The chemical problem at this site on the CSD domain-containing protein from Pedobacter was to cover exposed hydrophobic side chains while satisfying the polar groups among them. Its strands and loops set phenylalanine, valine and leucine beside carboxylates, amides and open stretches of backbone. The binder was an antibody Fv, numbered here sequentially along each chain.

Target sequence: MRKGTIIHIDQSVGFGFIQDENEQEITFCLNLNENLSAGDLVEFKIELTAYGLTATNLRLLLHI

Starting design: VH: EVQLVQSGAEVKKPGESLKISCKGSGYGFDEGFVGWVRQMPGKGLEWMGIINLSNSNTRYSPSFQGQVTISADKSISTAYLQWSSLKASDTAMYYCARAEPGDDPSDIEIYWGQGTLVTVSS VL: QSVLTQPPSVSGAPGQRVTISCTGSSSNMGAGTIVHWYQQLPGTAPKLLIYGKKTSPSGVPDRFSGSKSGTSASLAITGLQSEDEADYYCQSDDSSLKTDVFGGGTKLTVL

The predicted pose of the binder on its target:
Amino acid sequence: MRKGTIIHIDQSVGFGFIQDENEQEITFCLNLNENLSAGDLVEFKIELTAYGLTATNLRLLLHI
Amino acid sequence: EVQLVQSGAEVKKPGESLKISCKGSGYGFDEGFVGWVRQMPGKGLEWMGIINLSNSNTRYSPSFQGQVTISADKSISTAYLQWSSLKASDTAMYYCARAEPGDDPSDIEIYWGQGTLVTVSS
Amino acid sequence: QSVLTQPPSVSGAPGQRVTISCTGSSSNMGAGTIVHWYQQLPGTAPKLLIYGKKTSPSGVPDRFSGSKSGTSASLAITGLQSEDEADYYCQSDDSSLKTDVFGGGTKLTVL
């Protein structure tokens, strides 16, 4: 699992972006059943998809 | 190339039901998202909601929650917008839209349907 | 009433520069929020002009640019042309509402 911060969520397009610990931006797809916000710290896996390397299995680290 | 083709214009009476469609073509359309946007006559754009085609989950703008139903049939690459009982205030142009992100997050293209005009009057 | 505030209209002469403002709150126009701009020509579907700070890949001219400062964003159009006469909308994500929101739109008139 890698760690990063959500830097953007775009509900109209269904995608968001994470900045990881190396300042790399990584796209993730919204499941639309999560309560995620920009600024949230998350753990995630990176998988190769049709959209390239994407973040999957997001888990909030600081959401209480 | 991605294309979104919407169903034709509708003329309805208050109280009638309606289901309009947005059919996609091109690689990858059975994944990703379709959003719906309302534009009332002479007014601006309003985001209504979105469906994730992979899992059929939806999210609605608070103004539209409970007012419409967004659904999809992945086997025919089609998303739907549906009313159980139309009101005159539902008279508007309705657009579907889909984003195609690239490898770089800033390489976004958005494809729009041509619009479906819905007229609700006595 | 839109969540993001735009002037209802702006105008300019051919060759001039115009700007269209888009003002929000900390929940939809704060630091790190990405703002999109759309052009809608009369009788057509909207078209993406600006995604954040970058023009859309679909051939948007360099004379369109976006900027953001504080809780306000701006679309700048330089070298104004008659074909730029359209409605322009800003859009952002609202973290409190958990939804995207549009501005009310700005009608650009080329004199």
């Amino acid at each position: 699992m890698r760690k990063g911060t959500i830097i953007h969520i775009d509900q109209s397009v269904g995608f968001g972006f994470i900045q990881d610990e190396n300042e790399q931006e990584i796209t993730f797809c919204l499941n639309l059943n999560e309560n995620l916000s920009a600024g949230d710290l998350v753990e995630f896996k990176i998988e190769l998809t049709a959209y390239g390397l994407t973040a999957t299995n997001l888990r909030l680290l600081l959401h209480i | 190339e991605v294309q979104l083709v919407q169903s034709g214009a509708e003329v309805k009476k208050p109280g009638e039901s309606l289901k309009i469609s947005c059919k996609g073509s091109g690689y990858g359309f059975d994944e990703g998202f379709v959003g719906w946007v309302r534009q009332m006559p002479g007014k601006g754009l309003e985001w209504m909601g979105i469906i994730n085609l992979s899992n059929s989950n939806t999210r609605y703008s608070p103004s539209f929650q409970g007012q419409v139903t967004i659904s999809a049939d992945k086997s025919i690459s089609t998303a739907y917008l549906q009313w159980s009982s139309l009101k005159a205030s539902d008279t508007a142009m309705y657009y579907c839209a889909r984003a195609e992100p690239g490898d770089d997050p800033s390489d976004i293209e958005i494809y729009w349907g041509q619009g479906t005009l819905v007229t609700v009057s006595s | 009433q839109s969540v993001l505030t735009q002037p209802p209209s702006v105008s300019g002469a051919p060759g001039q520069r115009v700007t269209i403002s888009c003002t929000g709150s900390s929940s939809n126009m704060g630091a790190g929020t990405i703002v999109h701009w759309y052009q809608q020509l009369p009788g057509t579907a909207p078209k993406l002009l600006i995604y954040g700070k970058k023009t859309s890949p679909s051939g948007v001219p360099d004379r369109f640019s976006g900027s953001k400062s504080g809780t306000s964003a701006s679309l700048a159009i330089t070298g104004l042309q008659s074909e730029d006469e359209a409605d322009y909308y800003c859009q952002s994500d609202d973290s409190s509402l958990k939804t995207d929101v549009f501005g009310g739109g700005t009608k650009l008139t080329v004199l």

Every structure was computed, and every statement about binding was inferred from those models without any measurement. Each round was compared with the reference, the best design up to that point.

In round 1, heavy-chain A99->P came out ahead in the prediction and became the reference. This CDR-H3 position lay against target V13 with either side chain, so the contacts did not explain the gain. Proline restricts the backbone and may have steadied the loop in a shape that suited the valine.

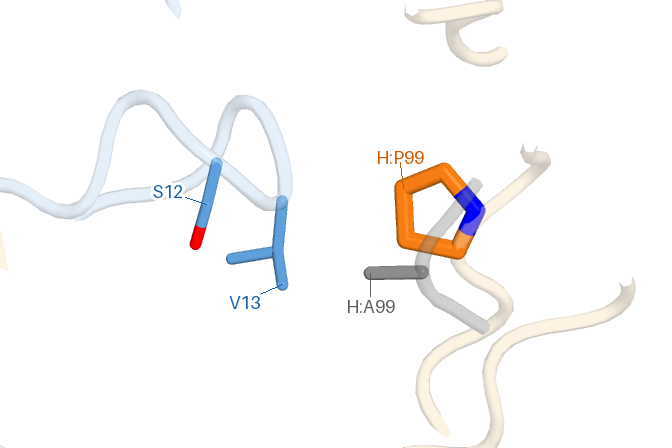
Heavy-chain A99->P near target S12 and V13, with the old side chain gray, the new one orange and target residues blue. Throughout, dashed lines are the polar contacts of just the one model drawn; the text follows the consensus of the predictions, so the two can differ.

Round 2 combined heavy-chain N57->D/R98->F/G102->F, and predicted affinity fell. In CDR-H2, N57 had hydrogen-bonded to the backbone of target N31; aspartate instead met target L32 and bonded to N33. In CDR-H3, F98 lost the arginine's hydrogen bond to target Y51, while F102 only grazed target T27 and Y51. Heavy-chain F33 and N52 also lost their contacts with target L30. The missing hydrogen bonds were a plausible cost, though no single mutation could be blamed, and the set was dropped.

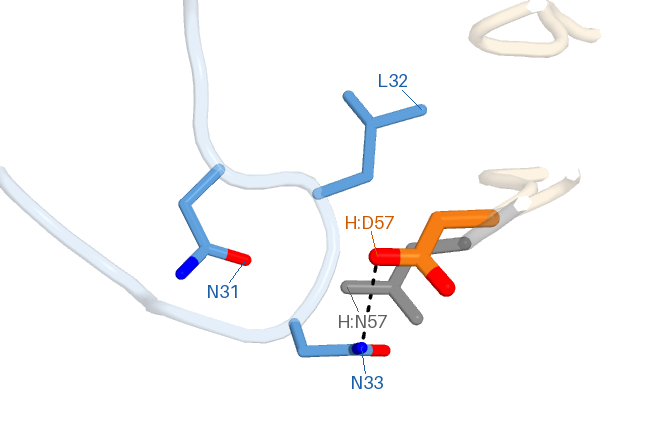
Heavy-chain N57->D beside target N31, L32 and N33.

With heavy-chain E31->G/N57->F/R59->Y, round 3 came out behind in the prediction. Glycine gave up the CDR-H1 contact with target Y51, and heavy-chain R98 lost its bond to that tyrosine too. Both new rings rested on target L32, but the bonds from N57 to the target N31 backbone and from R59 to target Q11 and the E34 backbone were gone. Aromatic contact apparently did not repay the lost polar interactions.

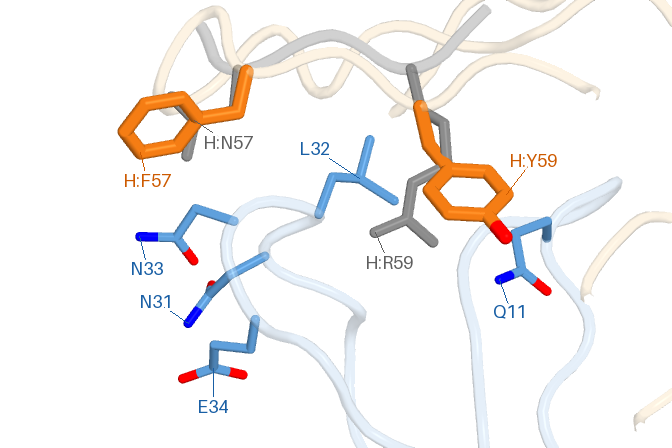
Heavy-chain N57->F/R59->Y with target Q11 and the stretch from N31 to E34.

Heavy-chain F33->K, in round 4, was predicted to diminish binding. This CDR-H1 phenylalanine had covered a largely nonpolar patch formed by target G14, F15, C29, L30 and L32. The variant could not be placed reliably on the target, so its contacts were unknown, but a flexible, charged side chain was probably a poor match for that surface.

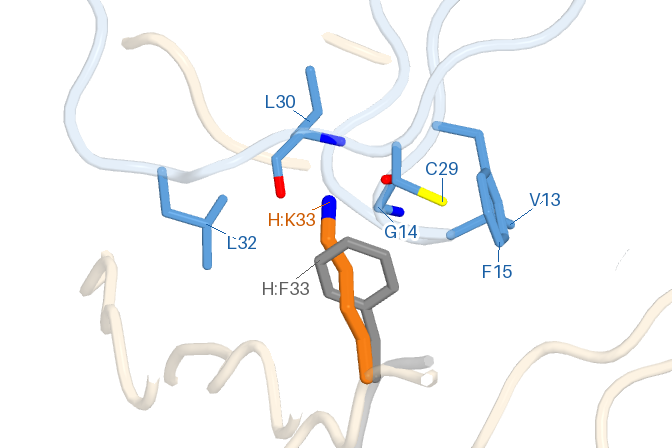
Heavy-chain F33->K, overlaid on the reference pose, among target V13, G14, F15, C29, L30 and L32.

Round 5 tested heavy-chain N57->Y alone, and predicted affinity decreased. Tyrosine lay against target L32 and N33 but did not keep the hydrogen bond to the target N31 backbone. With no accompanying mutation, this suggested that a small, well-placed amide was worth more here than a broad ring.

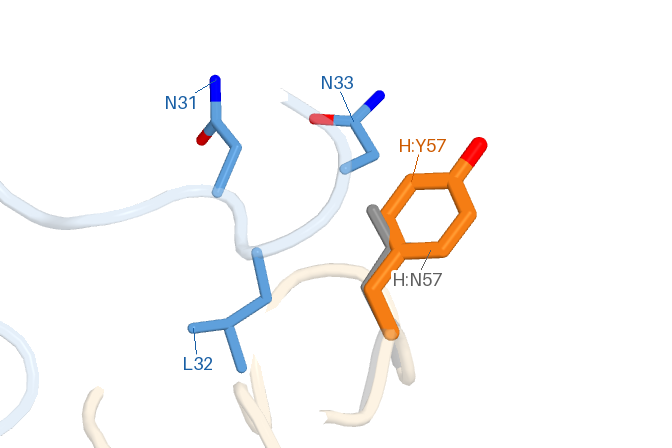
Heavy-chain N57->Y next to target N31, L32 and N33.

In round 6, heavy-chain I50->W/N52->T and light-chain G32->N together came out far behind in the prediction. In CDR-H2, I50 had spanned target V13 and L32, and N52 had bonded to the target L30 backbone; G32, in CDR-L1, had merely brushed target H8. The variant gave no dependable binding geometry. Crowding by tryptophan or the shorter reach of threonine could have contributed, but the three effects could not be separated.

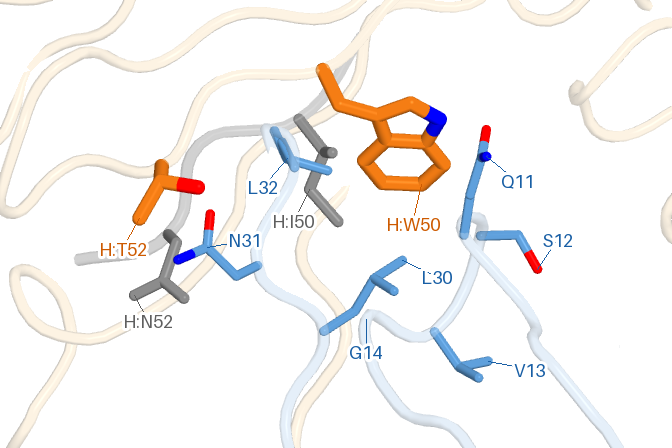
Heavy-chain I50->W/N52->T with target Q11 to G14 and L30 to L32.

Round 7 introduced heavy-chain F33->H, and predicted affinity fell sharply. As with lysine, the model did not settle on a trustworthy placement. Histidine keeps a flat ring but is smaller and more polar, so the two substitutions together implied that the patch around target F15 and L32 needed the hydrophobic bulk of phenylalanine.

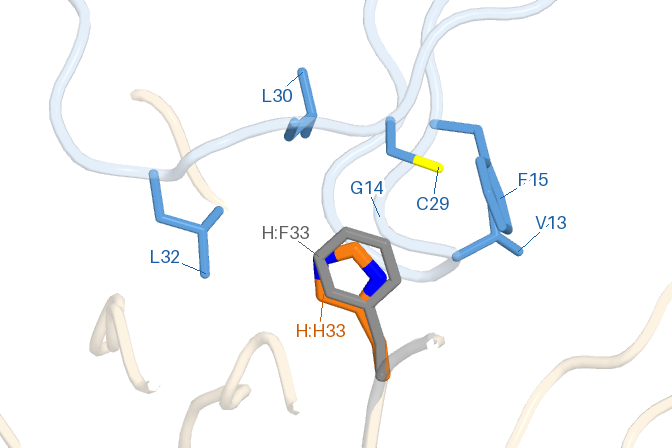
Heavy-chain F33->H, overlaid on the reference pose, among target V13, G14, F15, C29, L30 and L32.

Heavy-chain P99->Y was predicted to diminish binding in round 8. Tyrosine kept the contact with target V13 and reached F15, but heavy-chain E31 and R98 both lost their hydrogen bonds to target Y51. The larger residue may have shifted the surrounding loops, and proline was retained.

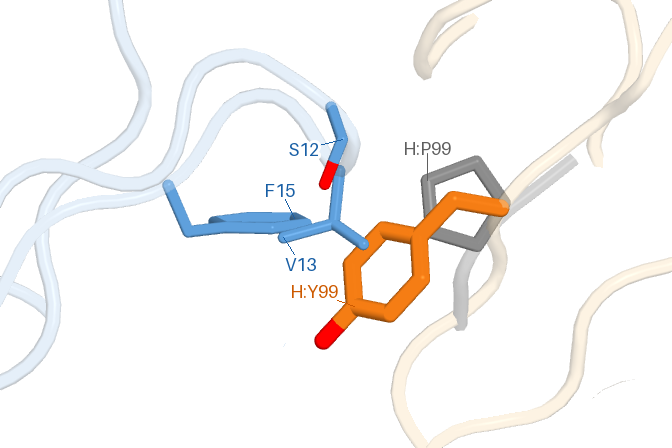
Heavy-chain P99->Y near target S12, V13 and F15.

Round 9 joined heavy-chain E31->D/G102->R with light-chain K98->D, and predicted affinity decreased. E31 had lain against target Y51 and made a backbone hydrogen bond with it, whereas D31 hardly reached it. R102 only skimmed the same tyrosine, as glycine had. In CDR-L3, D98 still bonded to target Q11 but lost the lysine's bond to target N35. Either loss might have mattered, and the round 1 design remained the reference.

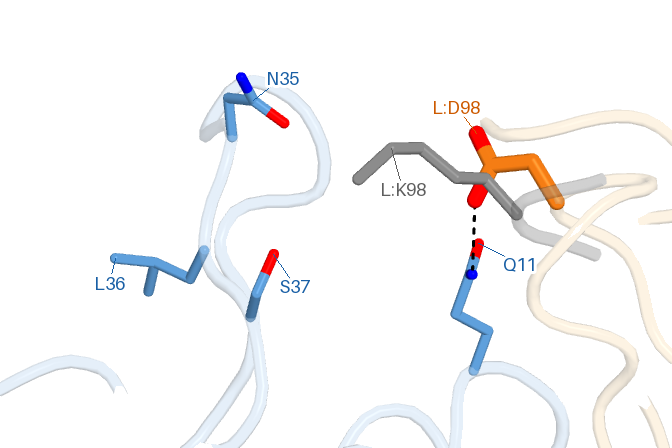
Light-chain K98->D with target Q11, N35, L36 and S37.

In round 10, light-chain D100->G was predicted to boost binding and was carried forward. This CDR-L3 aspartate had contacted target Q11 and S12 and bonded to the S12 backbone, but it also sat near the negative charge of target D10. Glycine made little contact, so relief of repulsion plausibly outweighed the lost bond. The relief looked incomplete, because light-chain D93 now lay against target D10 and Q11, bringing another carboxylate close.

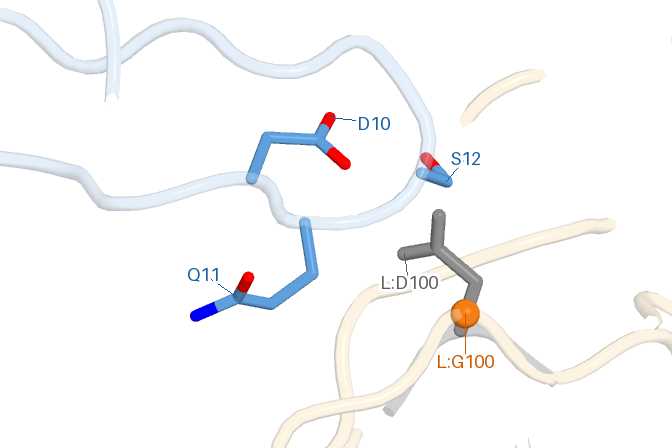
Light-chain D100->G beside target D10, Q11 and S12.

Light-chain Q91->N left predicted affinity about level in round 11. The shorter CDR-L3 amide formed a hydrogen bond to target S12, which glutamine had only just reached. A new bond can do little more than replace one to water, which may explain the flat result. Glutamine stayed.

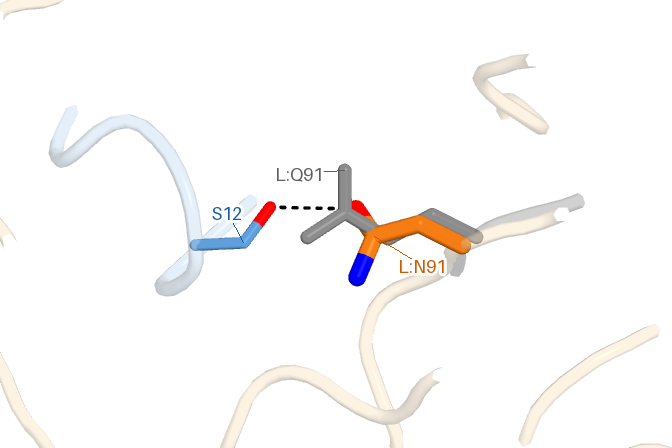
Light-chain Q91->N next to target S12.

Round 12 tried light-chain I34->L, with essentially no change in the prediction. In CDR-L1, isoleucine had touched target H8 and F17, while leucine kept only H8. Light-chain G32 lost a backbone bond to target H8, and light-chain Q91 gained a bond to target S12. These small shifts may have cancelled, and the mutation was not kept.

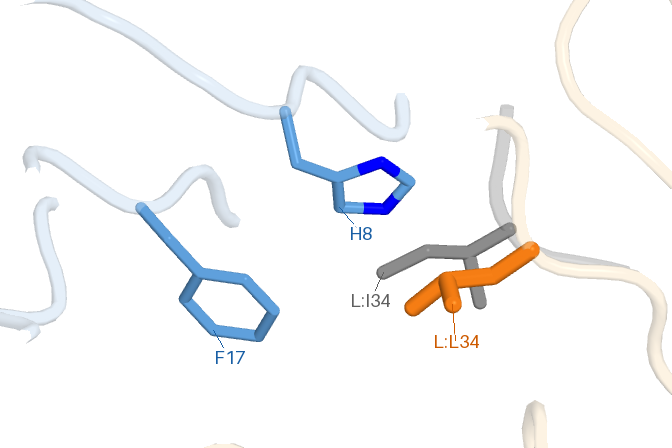
Light-chain I34->L with target H8 and F17.

In round 13, light-chain H36->Y came out roughly even with the reference in the prediction. Tyrosine preserved this CDR-L1 position's hydrogen bond to target D10 and added contact with target V13. Light-chain Q91 and D93 gained bonds to target S12, while light-chain I34 lost contact with target F17. The added contacts brought no clear advantage, so histidine remained.

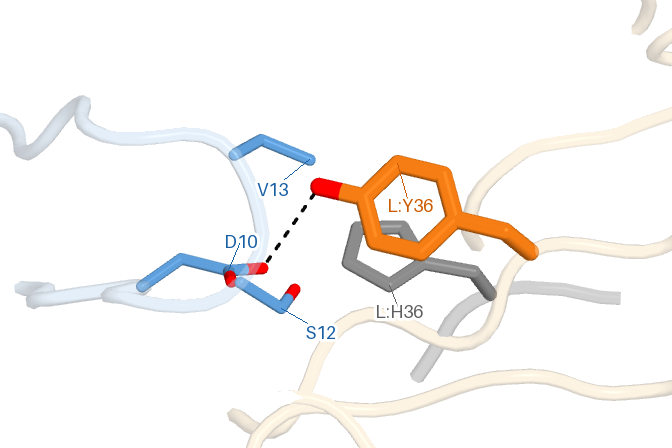
Light-chain H36->Y near target D10, S12 and V13.

Round 14 combined heavy-chain Y27->L/S106->R with light-chain D93->W; predicted affinity rose, and all three entered the reference. In CDR-H3, S106 had made no lasting contact, whereas arginine lay along target H8 and F17 and formed a salt bridge with target E25. In CDR-L3, tryptophan removed the carboxylate near target D10 and covered Q11 and S12, giving up a bond to the Q11 backbone. Position 27 in CDR-H1 had no consistent target contact before or after.

Elsewhere, heavy-chain E31 reached target T49 and heavy-chain E100 bonded to target Y51. Against that, heavy-chain D104 approached the like charge of target E25, and light-chain G32 and I34 lost contacts with target H8 and F17, respectively. Better charge matching was a reasonable explanation for the gain, but none of the mutations was tested alone.

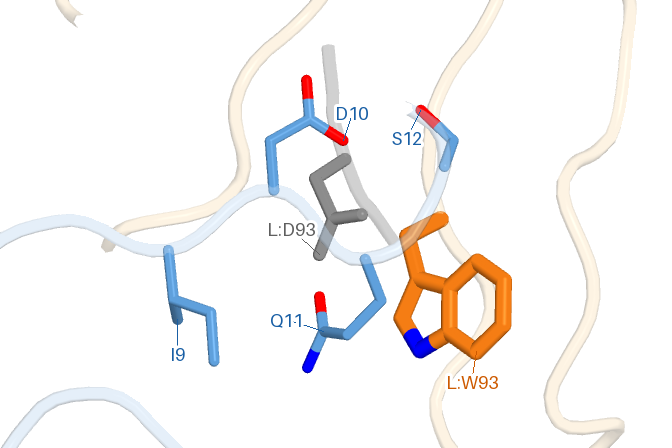
Light-chain D93->W beside target I9, D10, Q11 and S12.

With heavy-chain N57->M in round 15, predicted affinity decreased steeply. Methionine touched target N33 but lost the bond to the target N31 backbone. Heavy-chain W47 and R59 gained hydrogen bonds to the target S12 backbone and Q11, while heavy-chain R106 left target H8 and light-chain I34 left target D10. Every replacement of N57 had lost the same backbone bond, pointing to a shared cause, although the contacts did not clearly explain why methionine cost so much more.

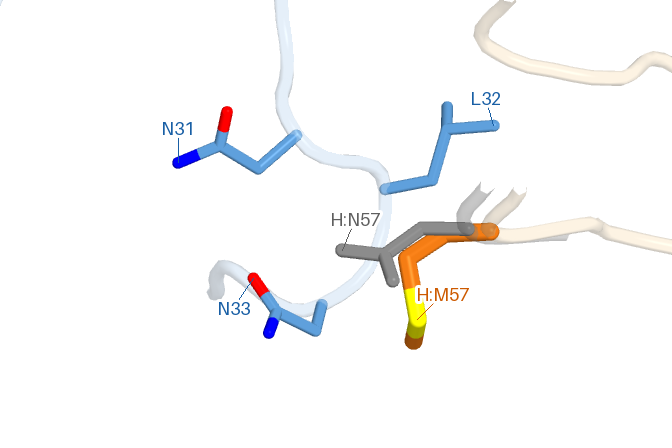
Heavy-chain N57->M with target N31, L32 and N33.

The best design overall was the one from round 14, which came out far ahead of the start in the prediction and had a confidently modelled interface. It carried heavy-chain Y27->L/A99->P/S106->R and light-chain D93->W/D100->G.

Final design: VH: EVQLVQSGAEVKKPGESLKISCKGSGLGFDEGFVGWVRQMPGKGLEWMGIINLSNSNTRYSPSFQGQVTISADKSISTAYLQWSSLKASDTAMYYCARPEPGDDPRDIEIYWGQGTLVTVSS VL: QSVLTQPPSVSGAPGQRVTISCTGSSSNMGAGTIVHWYQQLPGTAPKLLIYGKKTSPSGVPDRFSGSKSGTSASLAITGLQSEDEADYYCQSWDSSLKTGVFGGGTKLTVL

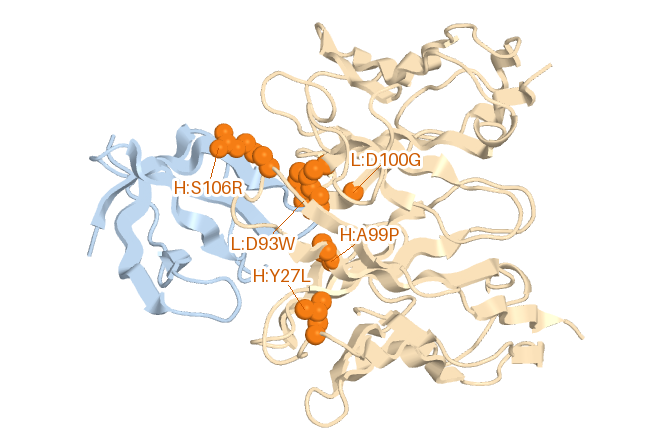
The whole final complex, with the target pale blue, the binder pale orange and side chains that differ from the start as orange spheres.

Taken together, the predictions favored a hydrophobic center edged by specific hydrogen bonds. The center had phenylalanine at heavy-chain 33 on the patch around target F15 and L32, with heavy-chain I50 and a compact proline at heavy-chain 99 against target V13. At the edge, heavy-chain N52, N55 and N57 bonded to the backbone of target L30 and N31, with the strongest evidence for keeping N57. Polar contact with target Y51 also appeared worth preserving.

Near target D10, the predictions favored a hydrogen-bonding histidine or tyrosine at light-chain 36 and glycine in place of the acid at light-chain 100. Light-chain W93 over target Q11 and S12 and heavy-chain R106 facing target E25 were favored as part of a set. The models argued against polar or charged replacements for heavy-chain F33, tyrosine's bulk at heavy-chain 99, carboxylates beside target D10, and trading the hydrogen bond to the target N31 backbone for more nonpolar contact.